# An antibody against an acidic loop of a PRC-barrel domain

How do you grip a surface that would rather stay in water? Our target, a PRC-barrel domain protein from Bacillota, offers a loop crowded with glutamates, with an arginine among them and a few hydrophobic side chains nearby. Covering a charge costs its hydration, and a binder has to repay that cost.

The target sequence: MMNAVNLTDVKAVKSYYLHKLDGNMQGKYSIYIGKKSGIRLIIIPLNREYEQWEEKNFDIICLNTQIVEIQEVSKHYE

The starting antibody Fv: VH: DVQLQESGPSLVKPSQTLSLTCSVTGDSITNYLSSWIRKFPGNRLEYMGYVNWWGTTYYNPSLKSRISITRDTSKNQYYLDLNSVTTEDTATYYCANRGLRYWGQGTLVTVSA VL: DIVLTQSPATLSVTPGNSVSLSCRASQSVSDSLHWYQQKSHESPRLLIKAASTLLSGIPSRFSGSGSGTDFTLSINSVETEDFGMYFCQQRQRRNKTFGGGTKLEIK

Modelled complex:
């Protein structure tokens, strides 16, 4: 599922806790949708041409990402 | 140093499935979006679709009911299956990656009875 | 789908002269417009990415310009090796469509 976003704005909201994942999920990002619901989005940031970023820096990728692929919606428990 | 090579049959009968392999060397297919493109007689290019580095696919709507793009990361290969072919599917088929900078040499597939 | 219309369909030129090839998109593609050269029996070769960025190893006589819907590939002082097909491609959408091509041939 493809979505138009502004990851700069997502990153600026502390409660979303946008961060890179590692291990077997390296290259994916997590967004925490809400404290009460415990719902997480697992996403892949894409460039404007629907390609993976060659850039590696998290902040630069977030500054420039306007398209994400939603990989997973999961319930996160405390 | 990235190289792509298409392989598969050059002749397919109508109503059969056209199956091609793209073998990639010099880099991992898990690093880049992997595409299939075809060129018809008369020099028209058609983007067919892709599988991305996480395995998610996109297909050209004109082909969506007939096309499948898959991959085998252990062999560093990705594949094209096109079902129910007709003579209108006769074309040179290319695989390409890395922002369509690297292309295979192409393989002509003729669909004929 | 975004339709790319290339003109002219065929362009005859004497080596040494300069030419411009047109690509027009049915809707804005911003700068996500790319140019390829394809010679007989060869694979397409990416010349210019993002409307105007010349790829490494491509001769400086090639240049690209435009944004939105109207794009131009220019070849200053055409050389004999430049004859062949030229395609534009947009990547604003996942269906990364190509133009119909311009054949550059010797006059």
């Amino acid at each position: 599922m493809m979505n138009a976003v502004n990851l700069t704005d997502v990153k600026a909201v502390k409660s979303y806790y946008l961060h890179k994942l590692d291990g077997n999920m390296q290259g994916k990002y997590s967004i925490y949708i809400g404290k009460k619901s415990g719902i997480r989005l697992i996403i892949i940031p894409l460039n404007r041409e629907y390609e993976q970023w060659e850039e590696k820096n998290f902040d630069i990728i977030c500054l420039n990402t306007q398209i994400v692929e939603i990989q997973e919606v999961s319930k996160h428990y405390e | 140093d990235v190289q792509l090579q298409e392989s598969g049959p050059s002749l397919v009968k109508p109503s059969q499935t056209l199956s091609l392999t793209c073998s990639v060397t010099g880099d991992s297919i898990t690093n880049y979006l992997s595409s299939w493109i075809r060129k018809f007689p008369g020099n028209r290019l058609e983007y067919m679709g892709y599988v991305n580095w996480w395995g998610t696919t996109y297909y050209n709507p004109s082909l969506k009911s007939r096309i499948s793009i898959t991959r085998d990361t252990s062999k560093n290969q990705y594949y094209l299956d096109l079902n129910s072919v007709t003579t209108e599917d006769t074309a040179t088929y290319y695989c390409a990656n890395r922002g369509l900078r690297y292309w295979g040499q192409g393989t002509l597939v003729t669909v004929s009875a | 789908d975004i339709v790319l219309t290339q003109s002219p369909a065929t362009l005859s030129v004497t080596p040494g002269n300069s030419v411009s090839l047109s690509c027009r998109a049915s809707q804005s593609v911003s700068d996500s417009l790319h140019w390829y050269q394809q010679k007989s029996h060869e694979s397409p070769r990416l010349l210019i990415k993002a409307a105007s960025t010349l790829l490494s190893g491509i001769p400086s006589r090639f240049s690209g310009s435009g944004s939105g819907t109207d794009f131009t590939l220019s070849i200053n002082s055409v050389e004999t090796e430049d004859f062949g097909m030229y395609f534009c491609q947009q990547r604003q959408r996942r269906n990364k469509t190509f133009g119909g091509g311009t054949k550059l041939e010797i006059k």

Numbering runs sequentially along each chain rather than by an antibody scheme. Nothing here has been made or tested: all structures and binding outcomes are computed. Each variant is built on the best design so far, the incumbent, and compared with it.

## Around the target's Arg48 to Gln52

We begin with light-chain S30E+H34W. Ser30 grazes the target's Arg48, and His34 hydrogen-bonds to its Glu49. Following these substitutions, the target is predicted to be bound worse than by the starting design. No reliable pose emerges, so contacts cannot tell us why.

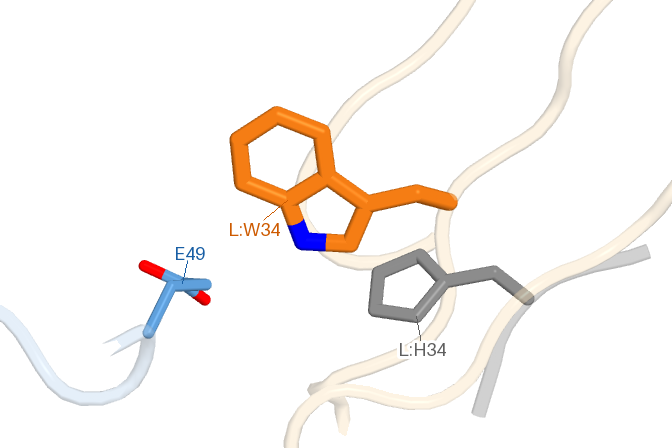
Light-chain H34W beside the target's Glu49, with the old side chain gray, the new one orange and target residues blue. Throughout, dashed lines are the polar contacts of just the one model drawn; the text counts only contacts that most of the models share.

Next, heavy-chain N31A+W53Y and light-chain R91E. Asn31 makes a backbone hydrogen bond to the target's Gln52, Trp53 rests on its Ile44 and Gln52, and Arg91 forms a salt bridge with its Glu49. The modelled binder becomes less sticky, and its placement is uncertain. One suspect is the charge reversal, which would set carboxylate against carboxylate.

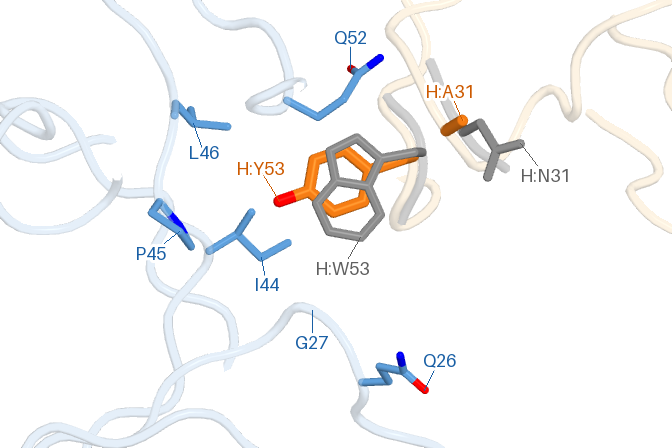
Heavy-chain N31A+W53Y, laid onto the earlier pose, near the target's Ile44, Leu46 and Gln52.

Heavy-chain Y32L+L33Y swaps two neighbors that lie against the target's Gln52 and Glu51, respectively. Predicted binding moves downward. There is no dependable pose to explain it, though evidently the same side chains in reverse order are not equivalent.

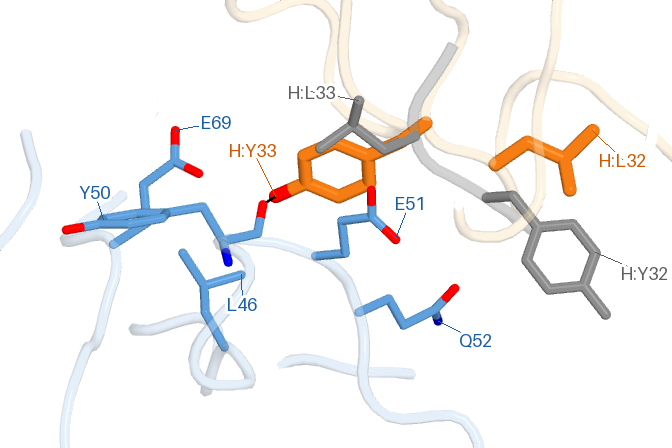
Heavy-chain Y32L+L33Y near the target's Tyr50, Glu51 and Gln52.

Now heavy-chain N31E+L33I with light-chain K96Y. Asn31 and Leu33 meet the target's Gln52 and Glu51, while Lys96 bonds to its Glu49 backbone and pairs with Glu51. The predicted interface is plausibly less stable. The pose is unresolved, but removing a cation and adding an anion probably suits this acidic loop poorly.

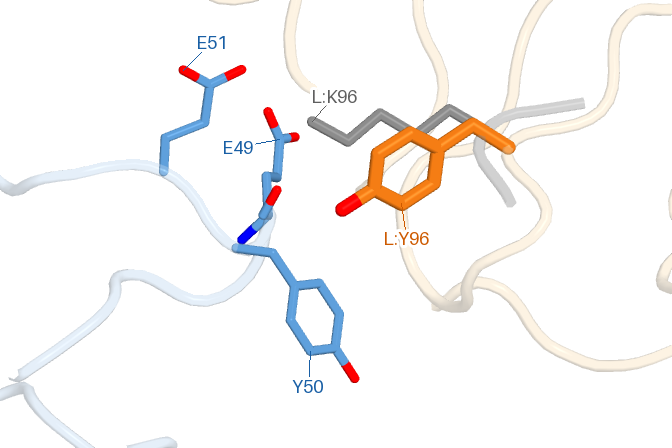
Light-chain K96Y, laid onto the earlier pose, beside the target's Glu49, Tyr50 and Glu51.

## Heavy-chain CDR-H2 and light-chain CDR-L1

Consider heavy-chain N52Y with light-chain S32L+H34W. All three original residues make hydrogen bonds: Asn52 to the target's Glu69, Ser32 and His34 to its Glu49. This variant is a stronger predicted binder and becomes the incumbent.

Heavy-chain Tyr52 packs against the target's Met2 and Leu46 and hydrogen-bonds to its Tyr50 backbone. Light-chain Leu32 lies on the target's Arg48, and Trp34 on its Glu49. Heavy-chain Trp53, meanwhile, leaves the target's Ile44 and Gln52. Charged side chains have nonpolar stems, and broader packing may outweigh the lost hydrogen bonds, though the credit belongs to the trio.

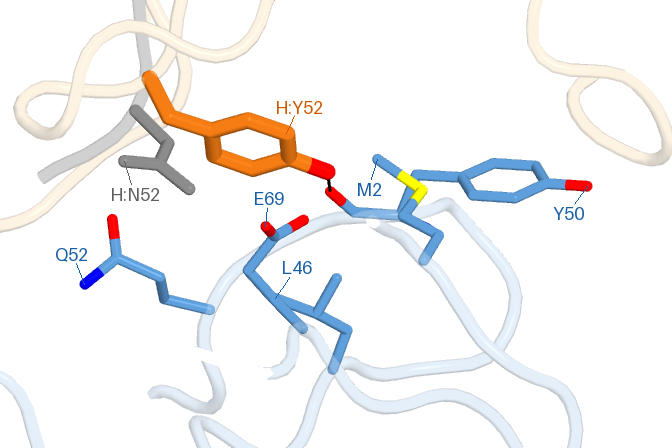
Heavy-chain N52Y among the target's Met2, Leu46, Tyr50 and Glu69.

Then come heavy-chain G99S and light-chain S30E. Gly99, in CDR-H3, bonds through its backbone to the target's Glu51, and Ser30 now hydrogen-bonds to its Arg48. Our model estimates that the pair boosts binding, so both are carried forward.

Ser99 keeps the backbone bond, packs on Glu51 and adds a hydrogen bond to Glu49. Glu30 forms a salt bridge with Arg48, and light-chain Lys96 regains its bridge to Glu51. The likely benefit is better partners for the loop's charges.

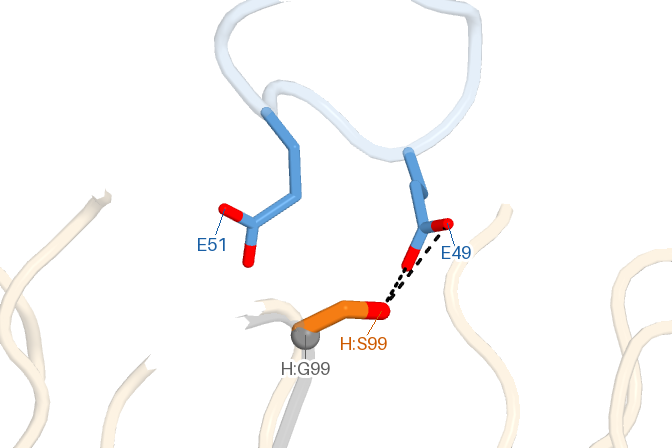
Heavy-chain G99S beside the target's Glu49 and Glu51.

Take heavy-chain W54S with light-chain E30Q+W34N. Trp54 spans the target's Ile44, Gln52, Glu69 and Gln71, Glu30 pairs with its Arg48, and Trp34 covers its Glu49. The target is predicted to be bound far worse. None of the replacements keeps a lasting contact, and losing two large rings and a charge together probably strips away too much interface.

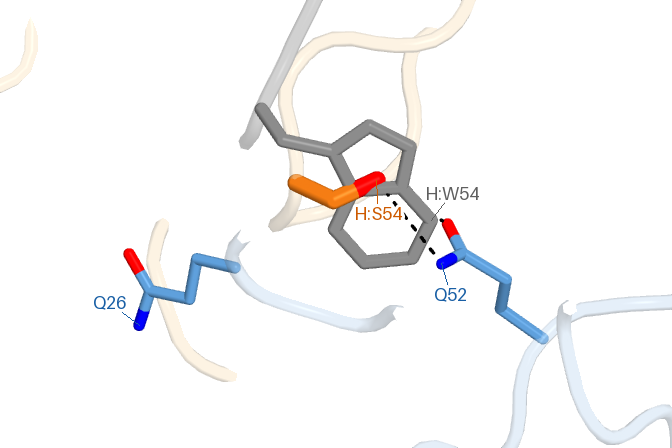
Heavy-chain W54S near the target's Gln26 and Gln52, with the old binder laid onto the new pose.

## Heavy-chain CDR-H3 and its neighbors

In heavy-chain W53Y+L100D, the outgoing Trp53 leans on the target's Lys28, and Leu100 skims its Glu51. The modelled binder becomes far less sticky. Tyr53 reaches the target's Gly27 backbone and Gln52, but Asp100 finds no stable partner, and heavy-chain Tyr52 loses the target's Leu46. A new carboxylate near Glu51 may be the liability.

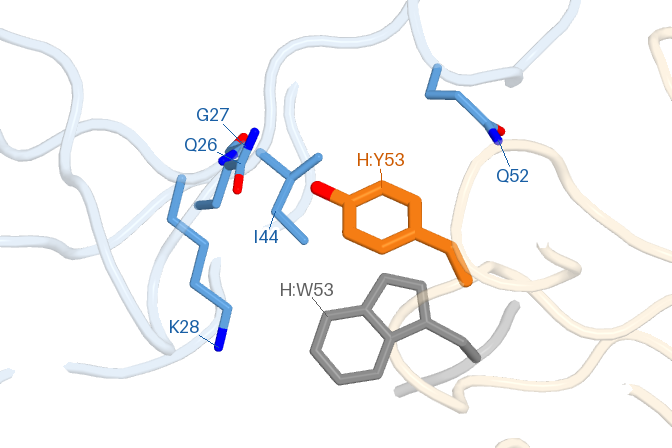
Heavy-chain W53Y near the target's Gly27, Lys28, Ile44 and Gln52.

Next are heavy-chain Y32F+S99I and light-chain E30V. Tyr32 only brushes the target's Gln52 and Glu54, whereas Ser99 bonds to its Glu49 and Glu51, and Glu30 to its Arg48. Predicted binding moves sharply downward, with no trustworthy pose. Three polar side chains have become nonpolar, presumably leaving target charges poorly compensated.

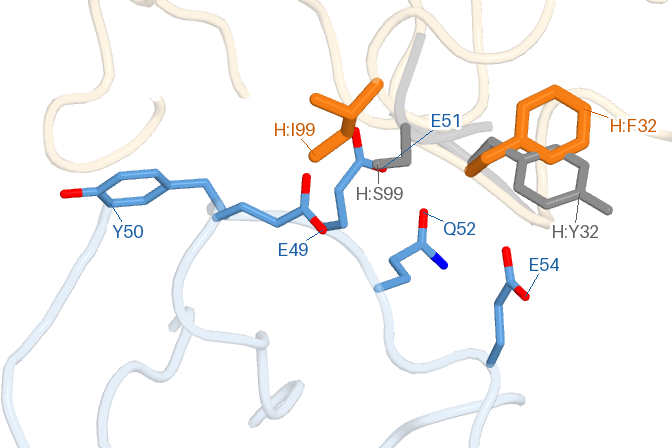
Heavy-chain Y32F+S99I, laid onto the earlier pose, beside the target's Glu49, Glu51, Gln52 and Glu54.

Heavy-chain S99A with light-chain Q92E removes the hydroxyl that meets the target's Glu49 and replaces a glutamine that makes a backbone hydrogen bond with its Tyr50. The predicted interface is plausibly less stable. Ala99 holds the target's Glu51 but loses Glu49, Glu92 only grazes Tyr50, and light-chain Lys96 loses its salt bridge. The missing hydroxyl or the added negative charge could be responsible.

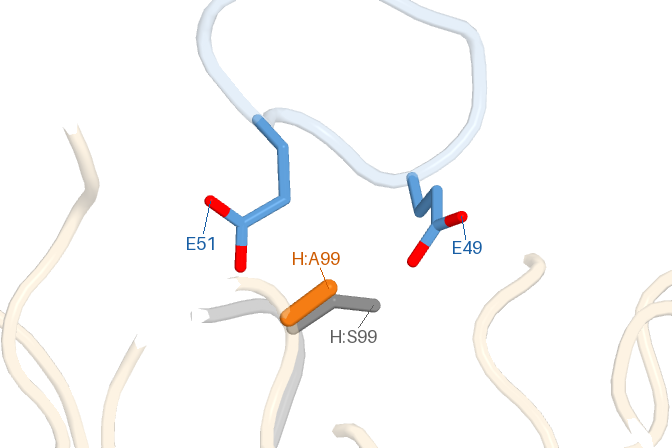
Heavy-chain S99A beside the target's Glu49 and Glu51.

Heavy-chain Y32F+R98Y addresses the target's Glu54, which Tyr32 touches lightly and Arg98 holds in a salt bridge. This is a much weaker predicted binder, without a settled pose. A ring may simply fit badly where the flexible arginine sits, although Y32F could contribute too.

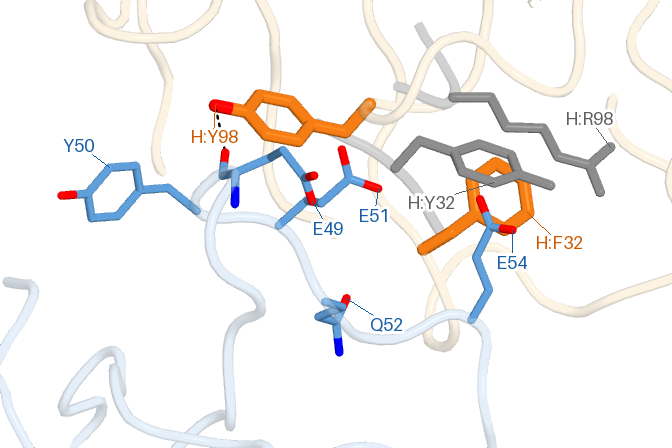
Heavy-chain Y32F+R98Y near the target's Glu51, Gln52 and Glu54.

## The strands and the flanks of the loop

Now heavy-chain W54I with light-chain K96I. Trp54 covers the target's Gln52 and its strand residues Ile44, Glu69 and Gln71, while Lys96 engages its Glu49 backbone and Glu51. Our model estimates that binding is greatly diminished, and offers no firm pose. Isoleucine probably replaces neither the ring's breadth nor the amine's bonds.

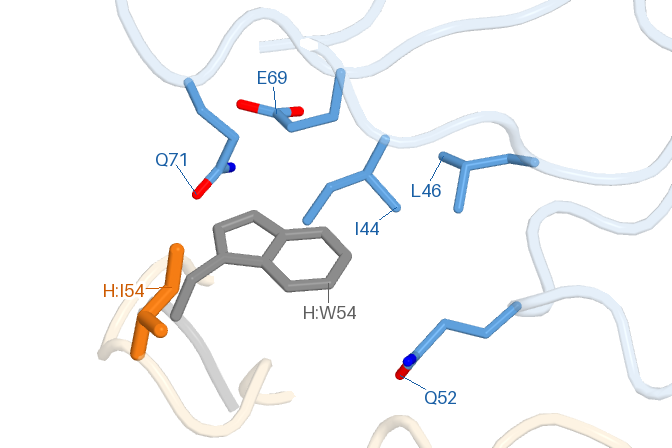
Heavy-chain W54I, laid onto the earlier pose, near the target's Ile44, Gln52, Glu69 and Gln71.

Heavy-chain Y52N with light-chain L32S restores two starting residues. Tyr52 contacts the target's Met2, Leu46 and Tyr50 backbone, and Leu32 its Arg48. The target is predicted to be bound far worse, and the pose becomes uncertain. As in our first variant, light-chain Glu30 and Trp34 are present without Tyr52 and Leu32, suggesting that they need one or both for support.

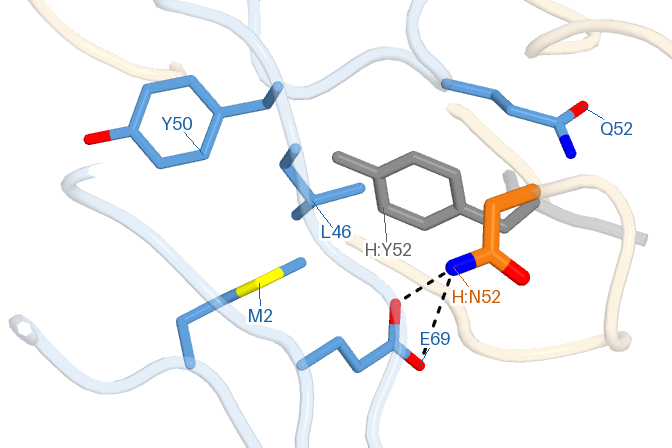
Heavy-chain Y52N among the target's Met2, Leu46, Tyr50 and Glu69.

Heavy-chain R98K with light-chain R93L changes two arginines, the first paired with the target's Glu54, the second just reaching its Tyr50. The modelled binder is about as sticky as before, and the incumbent stays. Lys98 packs on Glu54 without a salt bridge, Leu93 remains marginal, and light-chain Lys96 loses its bridge to the target's Glu51. Apparently neither bridge is indispensable.

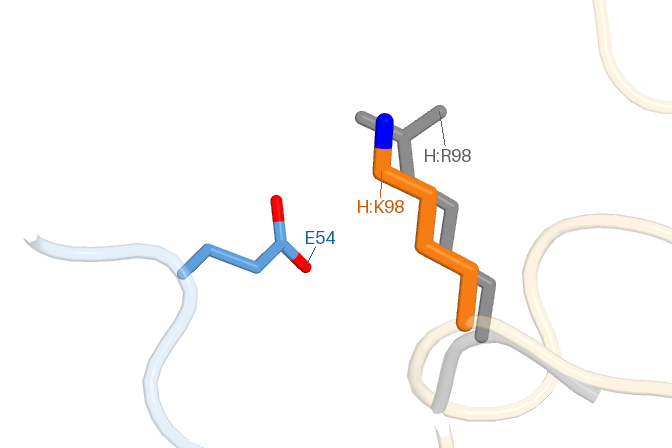
Heavy-chain R98K beside the target's Glu54.

In heavy-chain Y50F+W53Y, the binder's Tyr50 starts in faint contact with the target's Met2 and Tyr50, and Trp53 sits on the target's Lys28. Predicted binding moves upward, giving a new incumbent. Phe50 packs against Met2, and Tyr53 against Ile44 and Gln52. Both rings plausibly fit this partly hydrophobic patch more snugly. W53Y also appears in two weaker variants, so its companions seem to matter.

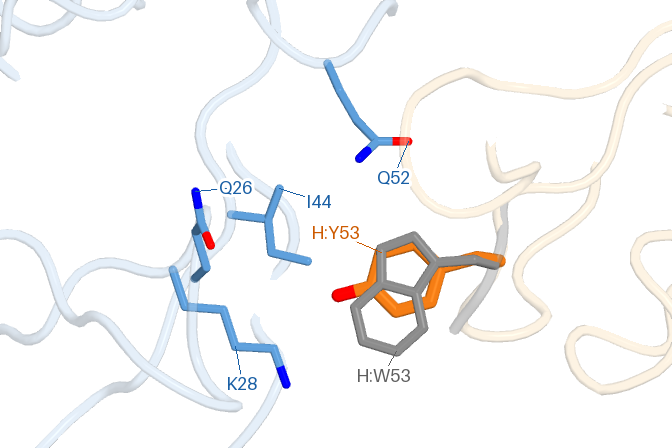
Heavy-chain W53Y near the target's Lys28, Ile44 and Gln52.

Consider heavy-chain N31Y+F50V with light-chain Q92R. Asn31 skims the target's Gln52, Phe50 rests on its Met2, and Gln92 makes a backbone hydrogen bond with its Tyr50. The predicted interface is plausibly far less stable. Tyr31 gains a backbone bond to Gln52, but Val50 loses touch, Arg92 scarcely reaches Tyr50, and heavy-chain Tyr52 slips off the target's Leu46. Valine may be too short to support this aromatic cluster.

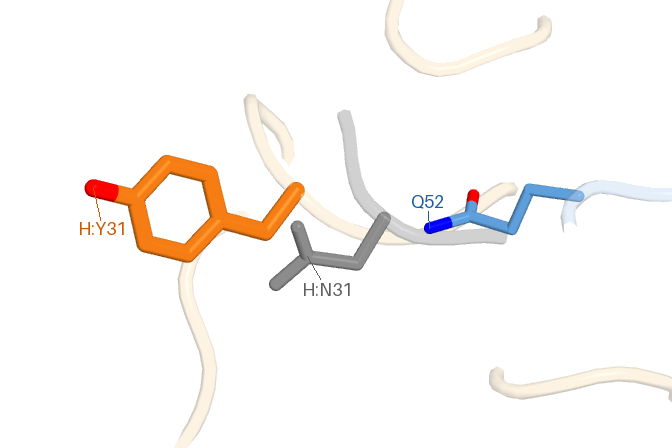
Heavy-chain N31Y beside the target's Gln52.

## What this target asks of a binder

The best design carries heavy-chain Y50F+N52Y+W53Y+G99S and light-chain S30E+S32L+H34W. It is predicted to bind far better than the starting design, with moderate confidence in the modelled interface.

Its sequence: VH: DVQLQESGPSLVKPSQTLSLTCSVTGDSITNYLSSWIRKFPGNRLEYMGFVYYWGTTYYNPSLKSRISITRDTSKNQYYLDLNSVTTEDTATYYCANRSLRYWGQGTLVTVSA VL: DIVLTQSPATLSVTPGNSVSLSCRASQSVEDLLWWYQQKSHESPRLLIKAASTLLSGIPSRFSGSGSGTDFTLSINSVETEDFGMYFCQQRQRRNKTFGGGTKLEIK

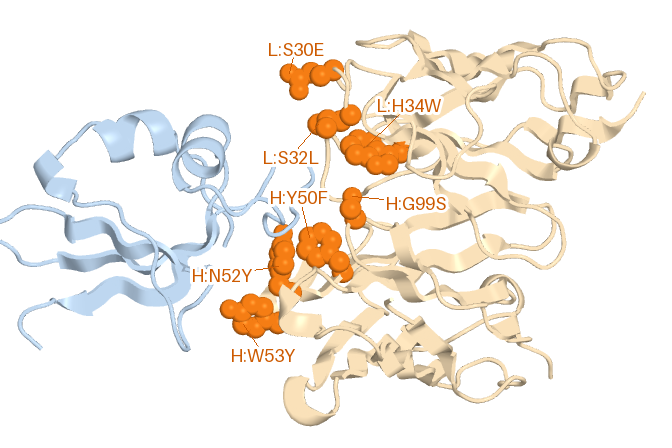
The whole final complex, target pale blue and binder pale orange, with side chains that differ from the start as orange spheres.

Because substitutions always come in groups, individual roles remain inferences. The predictions favor an aromatic CDR-H2: heavy-chain Phe50 and Tyr52 at the target's Met2, Tyr52 also on its Leu46, and Tyr53 and Trp54 over its Ile44 and Gln52.

Along the loop, they favor packing combined with polar partners. The target's Arg48 takes light-chain Glu30, Asp31 and Leu32. Its Glu49 takes light-chain Trp34, Arg91 and Lys96, plus the small hydroxyl side chain of heavy-chain Ser99, which also holds Glu51 alongside heavy-chain Leu33. Light-chain Gln92 and Arg94 meet the target's Tyr50, and heavy-chain position 98 accepts arginine or lysine opposite its Glu54.

By the same predictions, avoid small side chains at heavy-chain 50, 52 and 54, nonpolar replacements for heavy-chain Ser99 or light-chain Lys96, and new carboxylates facing the target's glutamates.